The target is the zinc uptake regulation protein from Chitinibacteraceae.

Target sequence: MNTEQFLDYAAERCREHGTRLTPIRRQVLQRVADQPGYCKAYDLLEQLRPEIASLTPPTIYRALEFLETEGLVHRLDVVNGYVACQQHDHGAQTLFLICPCCGKVAEARSEDSGYFFRKLLADNGFGEAPPHLEVKALCGACQKQGGSCAAEHSHMHPHHS

Starting nanobody, numbered sequentially along its chain: QVQLVESGGGLVQPRGSLRLSCAASGFTSNYDLLSWYRQAPGKEREMVSTIFFGEGGINYSDSVKGRFTISRDNAKNTVYLHMNSLKPEDTAVYYCNAYNRLSDPWGQGTQVTVSS

Co-folded model of the target and the binder:
Amino acid sequence: MNTEQFLDYAAERCREHGTRLTPIRRQVLQRVADQPGYCKAYDLLEQLRPEIASLTPPTIYRALEFLETEGLVHRLDVVNGYVACQQHDHGAQTLFLICPCCGKVAEARSEDSGYFFRKLLADNGFGEAPPHLEVKALCGACQKQGGSCAAEHSHMHPHHS
Amino acid sequence: QVQLVESGGGLVQPRGSLRLSCAASGFTSNYDLLSWYRQAPGKEREMVSTIFFGEGGINYSDSVKGRFTISRDNAKNTVYLHMNSLKPEDTAVYYCNAYNRLSDPWGQGTQVTVSS
Repeated sequence: MNTEQFLDYAAERCREHGTRLTPIRRQVLQRVADQPGYCKAYDLLEQLRPEIASLTPPTIYRALEFLETEGLVHRLDVVNGYVACQQHDHGAQTLFLICPCCGKVAEARSEDSGYFFRKLLADNGFGEAPPHLEVKALCGACQKQGGSCAAEHSHMHPHHS
Repeated sequence: QVQLVESGGGLVQPRGSLRLSCAASGFTSNYDLLSWYRQAPGKEREMVSTIFFGEGGINYSDSVKGRFTISRDNAKNTVYLHMNSLKPEDTAVYYCNAYNRLSDPWGQGTQVTVSS
């Protein structure tokens, strides 16, 4: 699904839920969906401030919270970043696979993994798995370039501001 | 919810300097950011500077860039706004504001007046 198709889907999803994909919410979603990896709230602020007069940091965070509640964006706690969620649901466990070397993010879904993690948690006396899991693992390209990469080599991420 | 108290405002001459403080009572690292805003008479409140706690970044409005510096003292739960090269246009009530998913508390404000 390209970004334009995703934005049209998102607008319809919001309408079906009795909410609205406002112009600001749409612009934030577009920038998140256009990122090749994950993005940060302060990068979104810098990118959108020239286009949206009087944009404030809380406005960005409120838009991201709305998009997360609608299932359109996921917060990646391990990197304090955000990605678009193009796959919605339906009983499968979602895994976000994050390369610590280049910052690539892949979304994977599996019903078998959902069963596996529920069993592991129960066998160790833990409650239910969260709806999304985050896994740091080297992508194939980074494996071929040397095998290991420290998280502080996050060349995709360090931006100024 | 945290309580925010601004201080350090006052009357200052042009090209002078002033340091504002935003002290947090009960403040925790649960907040995503803290911002300084200002509001001049008859104008809308505008963002001046923001410090992003978890992401690690600092942002300044174009009108204060190069003149103002935001900084944080974790030991004192205090954020500072160092204002240099002050101009009459900087005259306003300055507010600090913190934000997370649950709340966005505001301080009461502190007056800064730059004589013309």

All structures and effects on binding described here are inferred by computation, and none has been measured.

What happens in the first trial, when the binder takes p.Ile58Leu in its CDR2 loop?

The variant is more likely to bind, by the model, and becomes the parent sequence, the best design so far and the basis for further swaps. The starting design has no reliable placement on the target, and Leu58 makes no consistent contact, so contacts do not explain the gain.

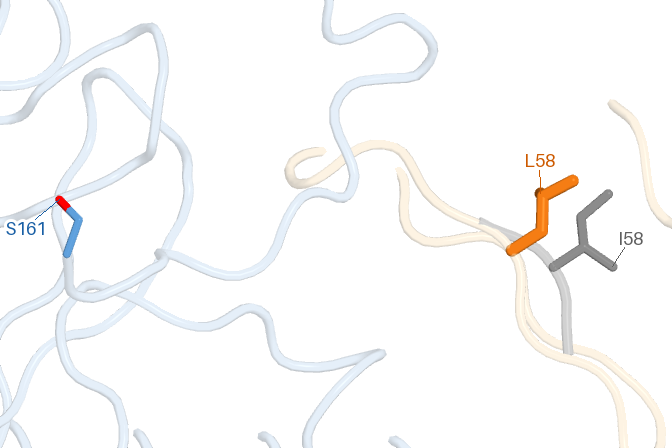
The p.Ile58Leu swap with target Ser161, showing the old side chain in gray, the new one in orange and the target in blue. In every panel, a dashed line is a polar contact in that particular model; the text goes by what most predictions agree on, which may be fewer bonds.

How does p.Asp32Tyr in CDR1 fare?

It is expected to reduce affinity sharply and is dropped. Binder Asp32 rests against target Tyr61, close to the like charge of target Glu65. Removing that repulsion might seem helpful, yet the tyrosine variant cannot be placed reliably, perhaps because the ring is too bulky.

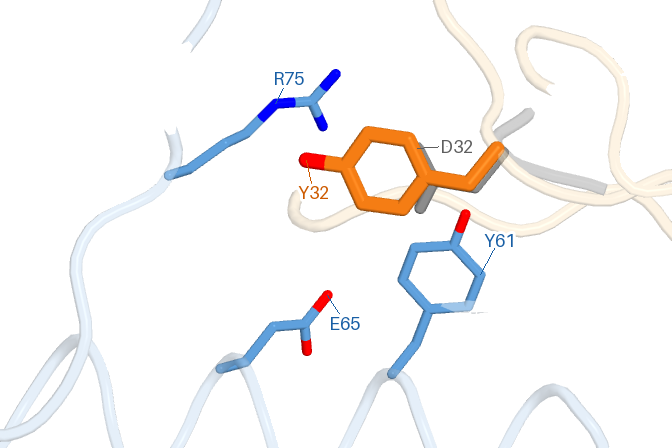
The p.Asp32Tyr swap with target Tyr61, Glu65 and Arg75.

What follows from p.Ser35Arg in CDR1?

By the model, the variant is far less likely to bind, so the parent sequence stands. Binder Ser35 only grazes target Pro57, and with arginine no dependable complex emerges. A long, charged side chain may not fit where the small serine sits.

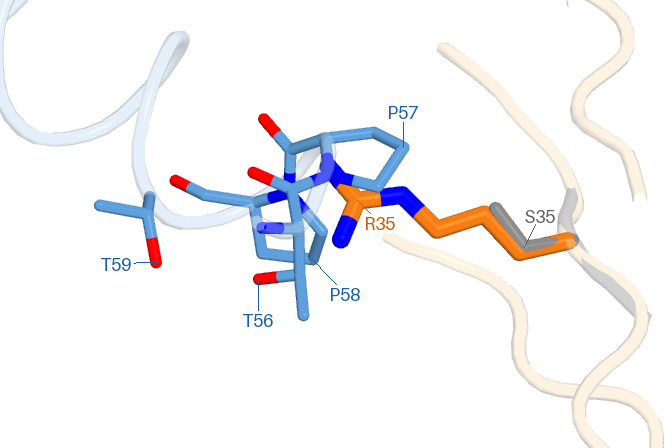
The p.Ser35Arg variant laid onto the earlier pose, with target Thr56, Pro57, Pro58 and Thr59.

What does p.Leu33Glu do in CDR1?

A large reduction in affinity is expected, and leucine stays. Binder Leu33 lies against target Pro57 and Tyr61, whereas the glutamate variant finds no convincing position. Burying a charge against these largely nonpolar rings is probably costly.

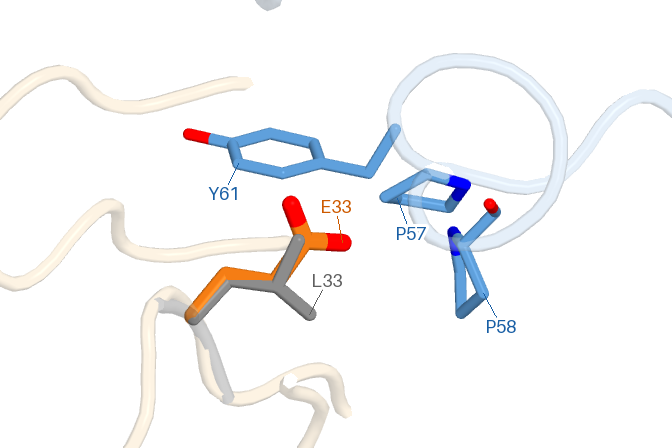
The p.Leu33Glu variant laid onto the earlier pose, with target Pro57, Pro58 and Tyr61.

How does the binder respond to p.Gly57Lys + p.Asp104Glu, in CDR2 and CDR3?

The pair is expected to enhance affinity, and both swaps enter the parent sequence. Binder Gly57 only brushes target Tyr42, while lysine has a long side chain to lay against it. Binder Glu104 keeps the salt bridge that aspartate makes with target Arg62.

Elsewhere, binder Leu33 gains contact with target Pro58, and binder Phe52 with target Leu45. Binder Glu55 leaves target Ala41, and binder Arg101 loses its salt bridge to target Glu65. Better packing may outweigh these losses, but neither swap can be credited alone.

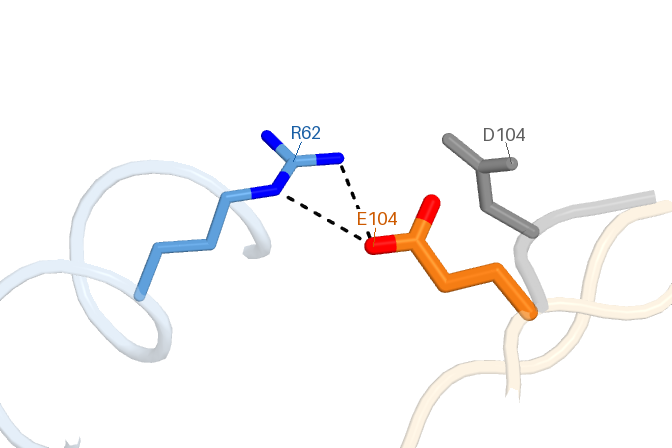
The p.Asp104Glu swap with target Arg62.

What comes of p.Glu55Trp + p.Asn100Lys, in CDR2 and CDR3?

The model makes this variant much less likely to bind, and it is discarded. In the parent sequence, Glu55 leans on target Lys40 and Asn100 has no lasting contact. The variant has no trustworthy placement. Losing an acid beside a lysine may matter, though either swap could be responsible.

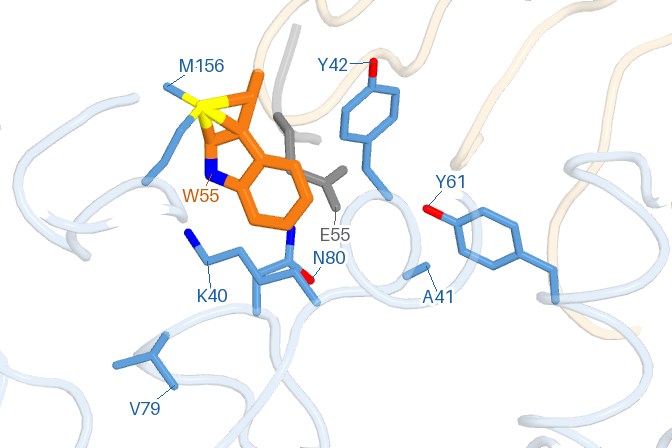
The p.Glu55Trp swap with target residues including Lys40, Ala41 and Tyr42.

What is the effect of p.Phe52Asn in CDR2?

Affinity is expected to fall steeply, so phenylalanine stays. Its ring touches target Ala41, Tyr42, Leu45, Pro57 and Tyr61, whereas asparagine offers only a hydrogen bond to Tyr61. The binder shifts, and among other changes its Asn59 moves from target Leu45 to Pro57 and its Glu55 leaves target Lys40. A small polar group apparently cannot replace a ring in this hydrophobic patch.

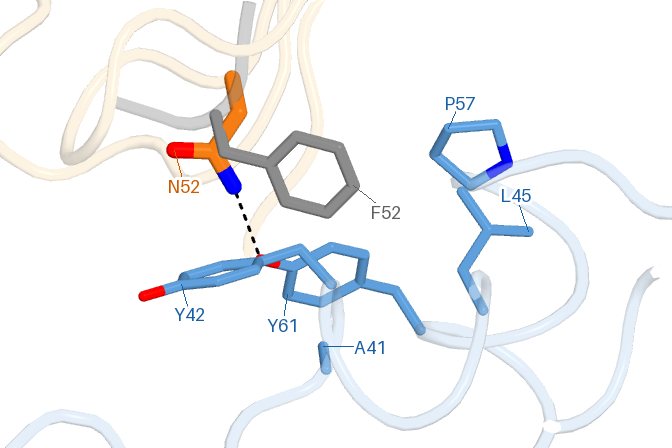
The p.Phe52Asn swap with target Ala41, Tyr42, Leu45, Pro57 and Tyr61.

How does p.Leu33Phe in CDR1 compare with the parent sequence?

It is less likely to bind, by the model, and is not kept. Both side chains meet target Pro57, Pro58 and Tyr61, but in the variant binder Phe52 loses target Ala41 and binder Glu55 loses target Lys40. The larger ring may nudge CDR2 out of place.

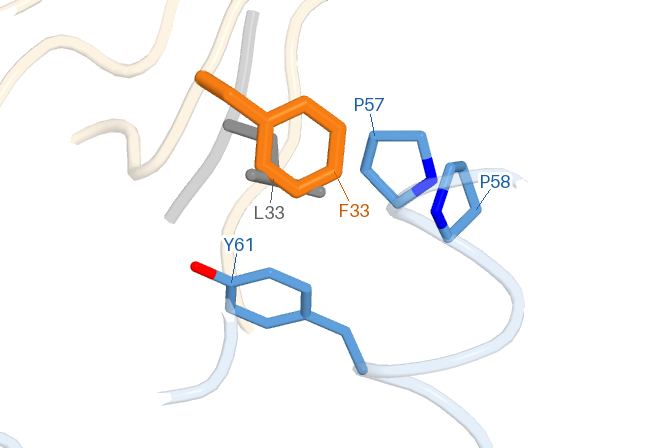
The p.Leu33Phe swap with target Pro57, Pro58 and Tyr61.

What does a trial of p.Glu55Tyr + p.Tyr99Met, in CDR2 and CDR3, show?

These swaps are expected to reduce affinity greatly, and both are dropped. Binder Glu55 contacts target Lys40, while binder Tyr99 nestles against target Pro58, Tyr61, Arg62 and Glu65, hydrogen bonding to the last. The variant yields no reliable complex. Methionine lacks both ring and hydroxyl, a plausible cause that this trial does not isolate.

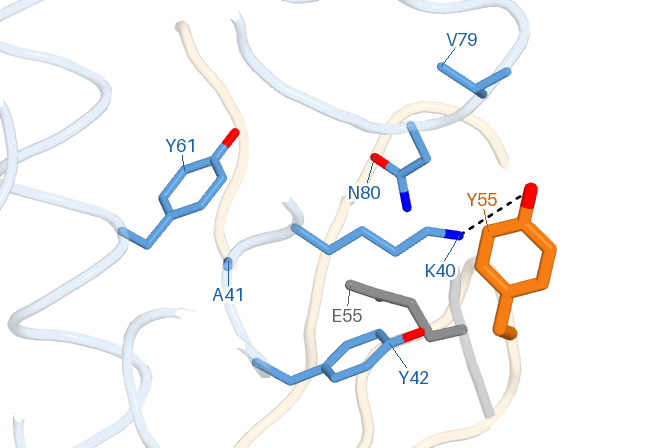
The p.Glu55Tyr swap with target residues including Lys40, Ala41 and Tyr42.

Where does p.Glu104Trp in CDR3 lead?

The result is far less likely to bind, by the model, and glutamate remains. Tryptophan lies against target Pro58 and Arg62 but gives up the salt bridge to Arg62. Binder Leu33 also loses target Pro58, and binder Phe52 loses target Tyr61. New contacts, including a salt bridge from binder Glu55 to target Lys40, do not seem to compensate, which suggests that position 104 needs an acid.

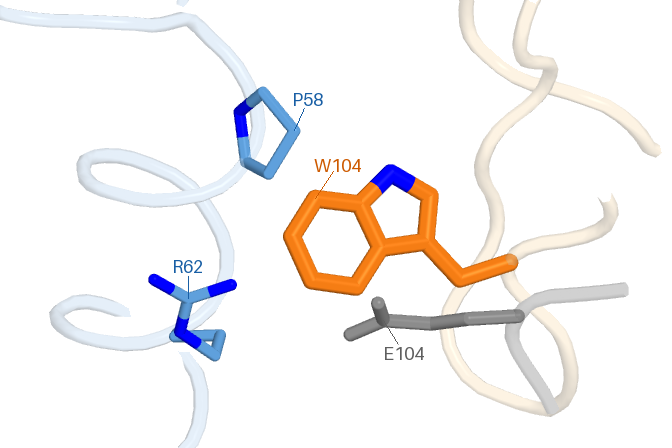
The p.Glu104Trp swap with target Pro58 and Arg62.

What happens with p.Gly56Asn in CDR2?

Enhanced affinity is expected, and the swap joins the parent sequence. Neither glycine nor asparagine touches the target consistently, so the contacts leave this result unexplained.

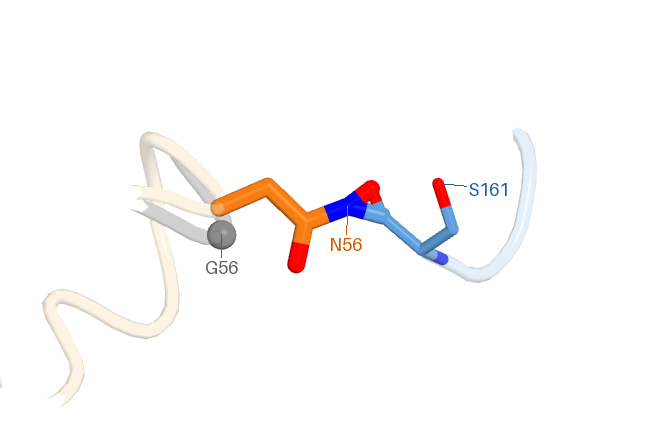
The p.Gly56Asn swap with target Ser161.

How does p.Phe53Val in CDR2 turn out?

By the model, the variant is more likely to bind, and it becomes the parent sequence. Neither side chain holds a contact with the target, and binder Asp32 loses a salt bridge to target Arg75. The contacts offer no reason for the gain.

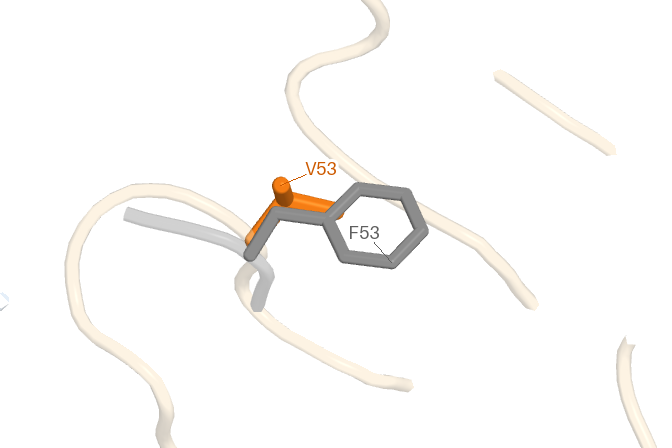
The p.Phe53Val swap, with no target residue near enough to draw.

What does p.Gly54Gln do in CDR2?

Expected affinity is essentially unchanged, and the parent sequence keeps glycine. The backbone of Gly54 hydrogen bonds to target Asn80. Glutamine rests against that residue instead, and binder Asp32 regains its salt bridge to target Arg75, so the changes may roughly cancel.

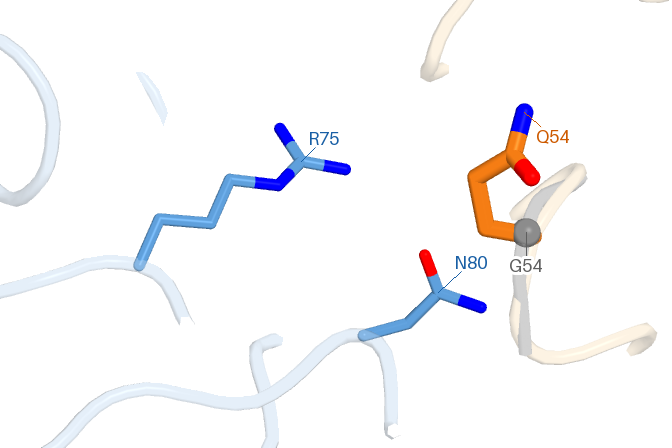
The p.Gly54Gln swap with target Arg75 and Asn80.

What results from p.Leu33Tyr + p.Val53Ala, in CDR1 and CDR2?

The pair is expected to reduce affinity markedly and is set aside. Binder Leu33 reaches target Pro57, Pro58 and Tyr61, but tyrosine retains only Tyr61. Position 53 has no regular contact either way. Binder Phe52 loses target Ala41, and binder Glu55 loses a hydrogen bond to the backbone of target Tyr42, although salt bridges form to target Lys40 and Arg75. Poorer packing on the prolines is a likely cause, but the swaps are not tested separately.

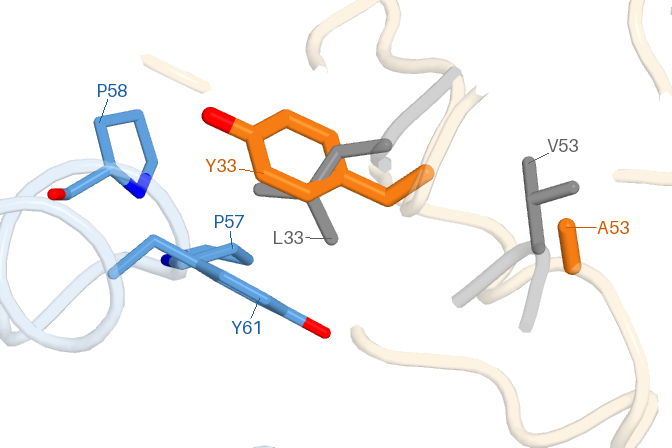
The p.Leu33Tyr + p.Val53Ala swaps with target Pro57, Pro58 and Tyr61.

How does p.Phe52Tyr in CDR2 fare?

This variant is less likely to bind, by the model, so Phe52 stays. Tyrosine preserves contact with target Ala41, Tyr42, Pro57 and Tyr61 but loses Leu45, while binder Asp32 gains the salt bridge to target Arg75. Even one added hydroxyl seems to suit this nonpolar patch poorly.

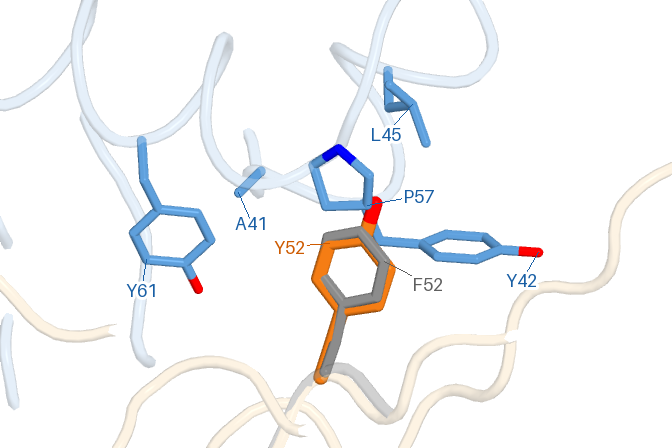
The p.Phe52Tyr swap with target Ala41, Tyr42, Leu45, Pro57 and Tyr61.

What is the effect of p.Leu33Arg in CDR1?

It is expected to reduce affinity severely, leaving the parent sequence as it is. Leucine fits against target Pro57, Pro58 and Tyr61, while the arginine variant cannot be positioned with any certainty. Together with the glutamate trial, this suggests that the site tolerates neither sign of charge.

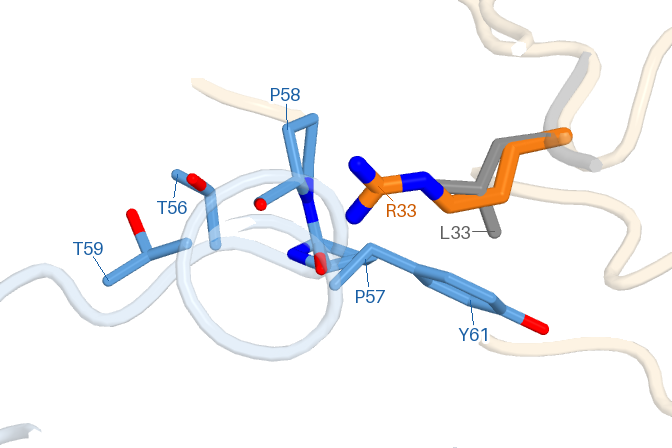
The p.Leu33Arg variant laid onto the earlier pose, with target residues including Pro57, Pro58 and Tyr61.

What follows from p.Thr50Ile + p.Glu55Thr, both in CDR2?

Binding is much less likely, by the model, and neither swap is kept. Binder Thr50 touches target Pro57, and binder Glu55 lies along target Lys40 and Tyr42, hydrogen bonding to the latter's backbone. The variant has no dependable placement. Crowding at position 50 or a shorter reach at 55 could each contribute.

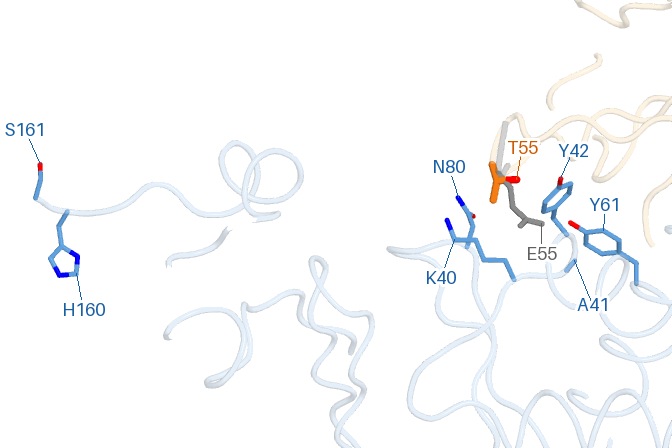
The p.Glu55Thr swap with target residues including Lys40, Ala41 and Tyr42.

What happens when p.Leu58Ile restores the original residue in CDR2?

The variant is about as likely to bind as the parent sequence, by the model, and leucine is retained. Both side chains merely skim target Tyr42, and binder Glu55 gains a hydrogen bond to the backbone of target Ala41. Leucine's earlier advantage may depend on the surrounding sequence.

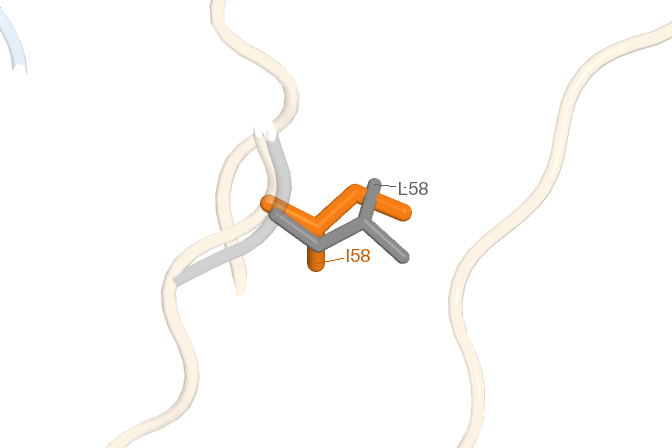
The p.Leu58Ile swap, with no target residue near enough to draw.

The best design overall carries p.Phe53Val + p.Gly56Asn + p.Gly57Lys + p.Ile58Leu + p.Asp104Glu. By the model, it is far more likely to bind than the starting nanobody, and its interface is predicted with confidence.

Final sequence: QVQLVESGGGLVQPRGSLRLSCAASGFTSNYDLLSWYRQAPGKEREMVSTIFVGENKLNYSDSVKGRFTISRDNAKNTVYLHMNSLKPEDTAVYYCNAYNRLSEPWGQGTQVTVSS

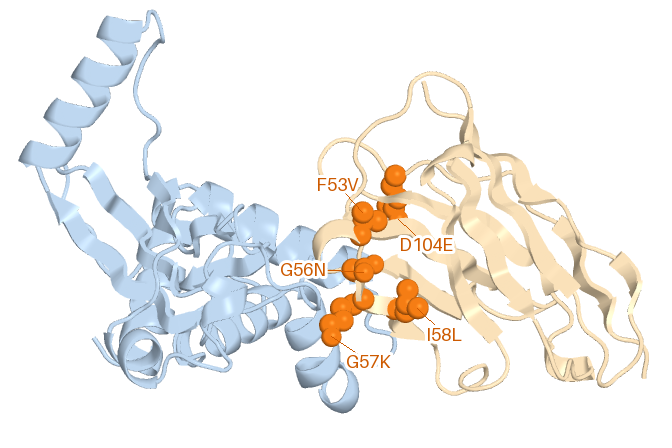
The whole final complex, with the target in pale blue, the binder in pale orange and the side chains that differ from the start as orange spheres.

For this target, the predictions favor a nonpolar center that fits closely around target Pro57 and Tyr61. Binder position 52 does best with phenylalanine and position 33 with leucine, supported by binder Thr50 against target Pro57 and binder Asp32 against target Tyr61. Binder Tyr99 adds aromatic packing and a hydrogen bond to target Glu65.

Around that center, they favor polar partners, most clearly an acid at binder position 104 facing target Arg62. Binder Glu55 and Lys57 meet target Tyr42, the backbone of binder Gly54 bonds to target Asn80, binder Asn59 bonds to target Glu46 and Arg49, and binder Arg101 pairs with target Glu68 and bonds to Thr69. The case is less direct for binder positions 50, 55, 57 and 99, which change only in paired swaps, and for 59 and 101, which are never varied. Binder positions 53, 56 and 58 can improve predicted affinity with little or no contact.

In the binder, the predictions argue against charge or aromatic bulk at 33, added polarity at 52, large side chains at 32 and 35, and trading the salt bridge at 104 for hydrophobic bulk.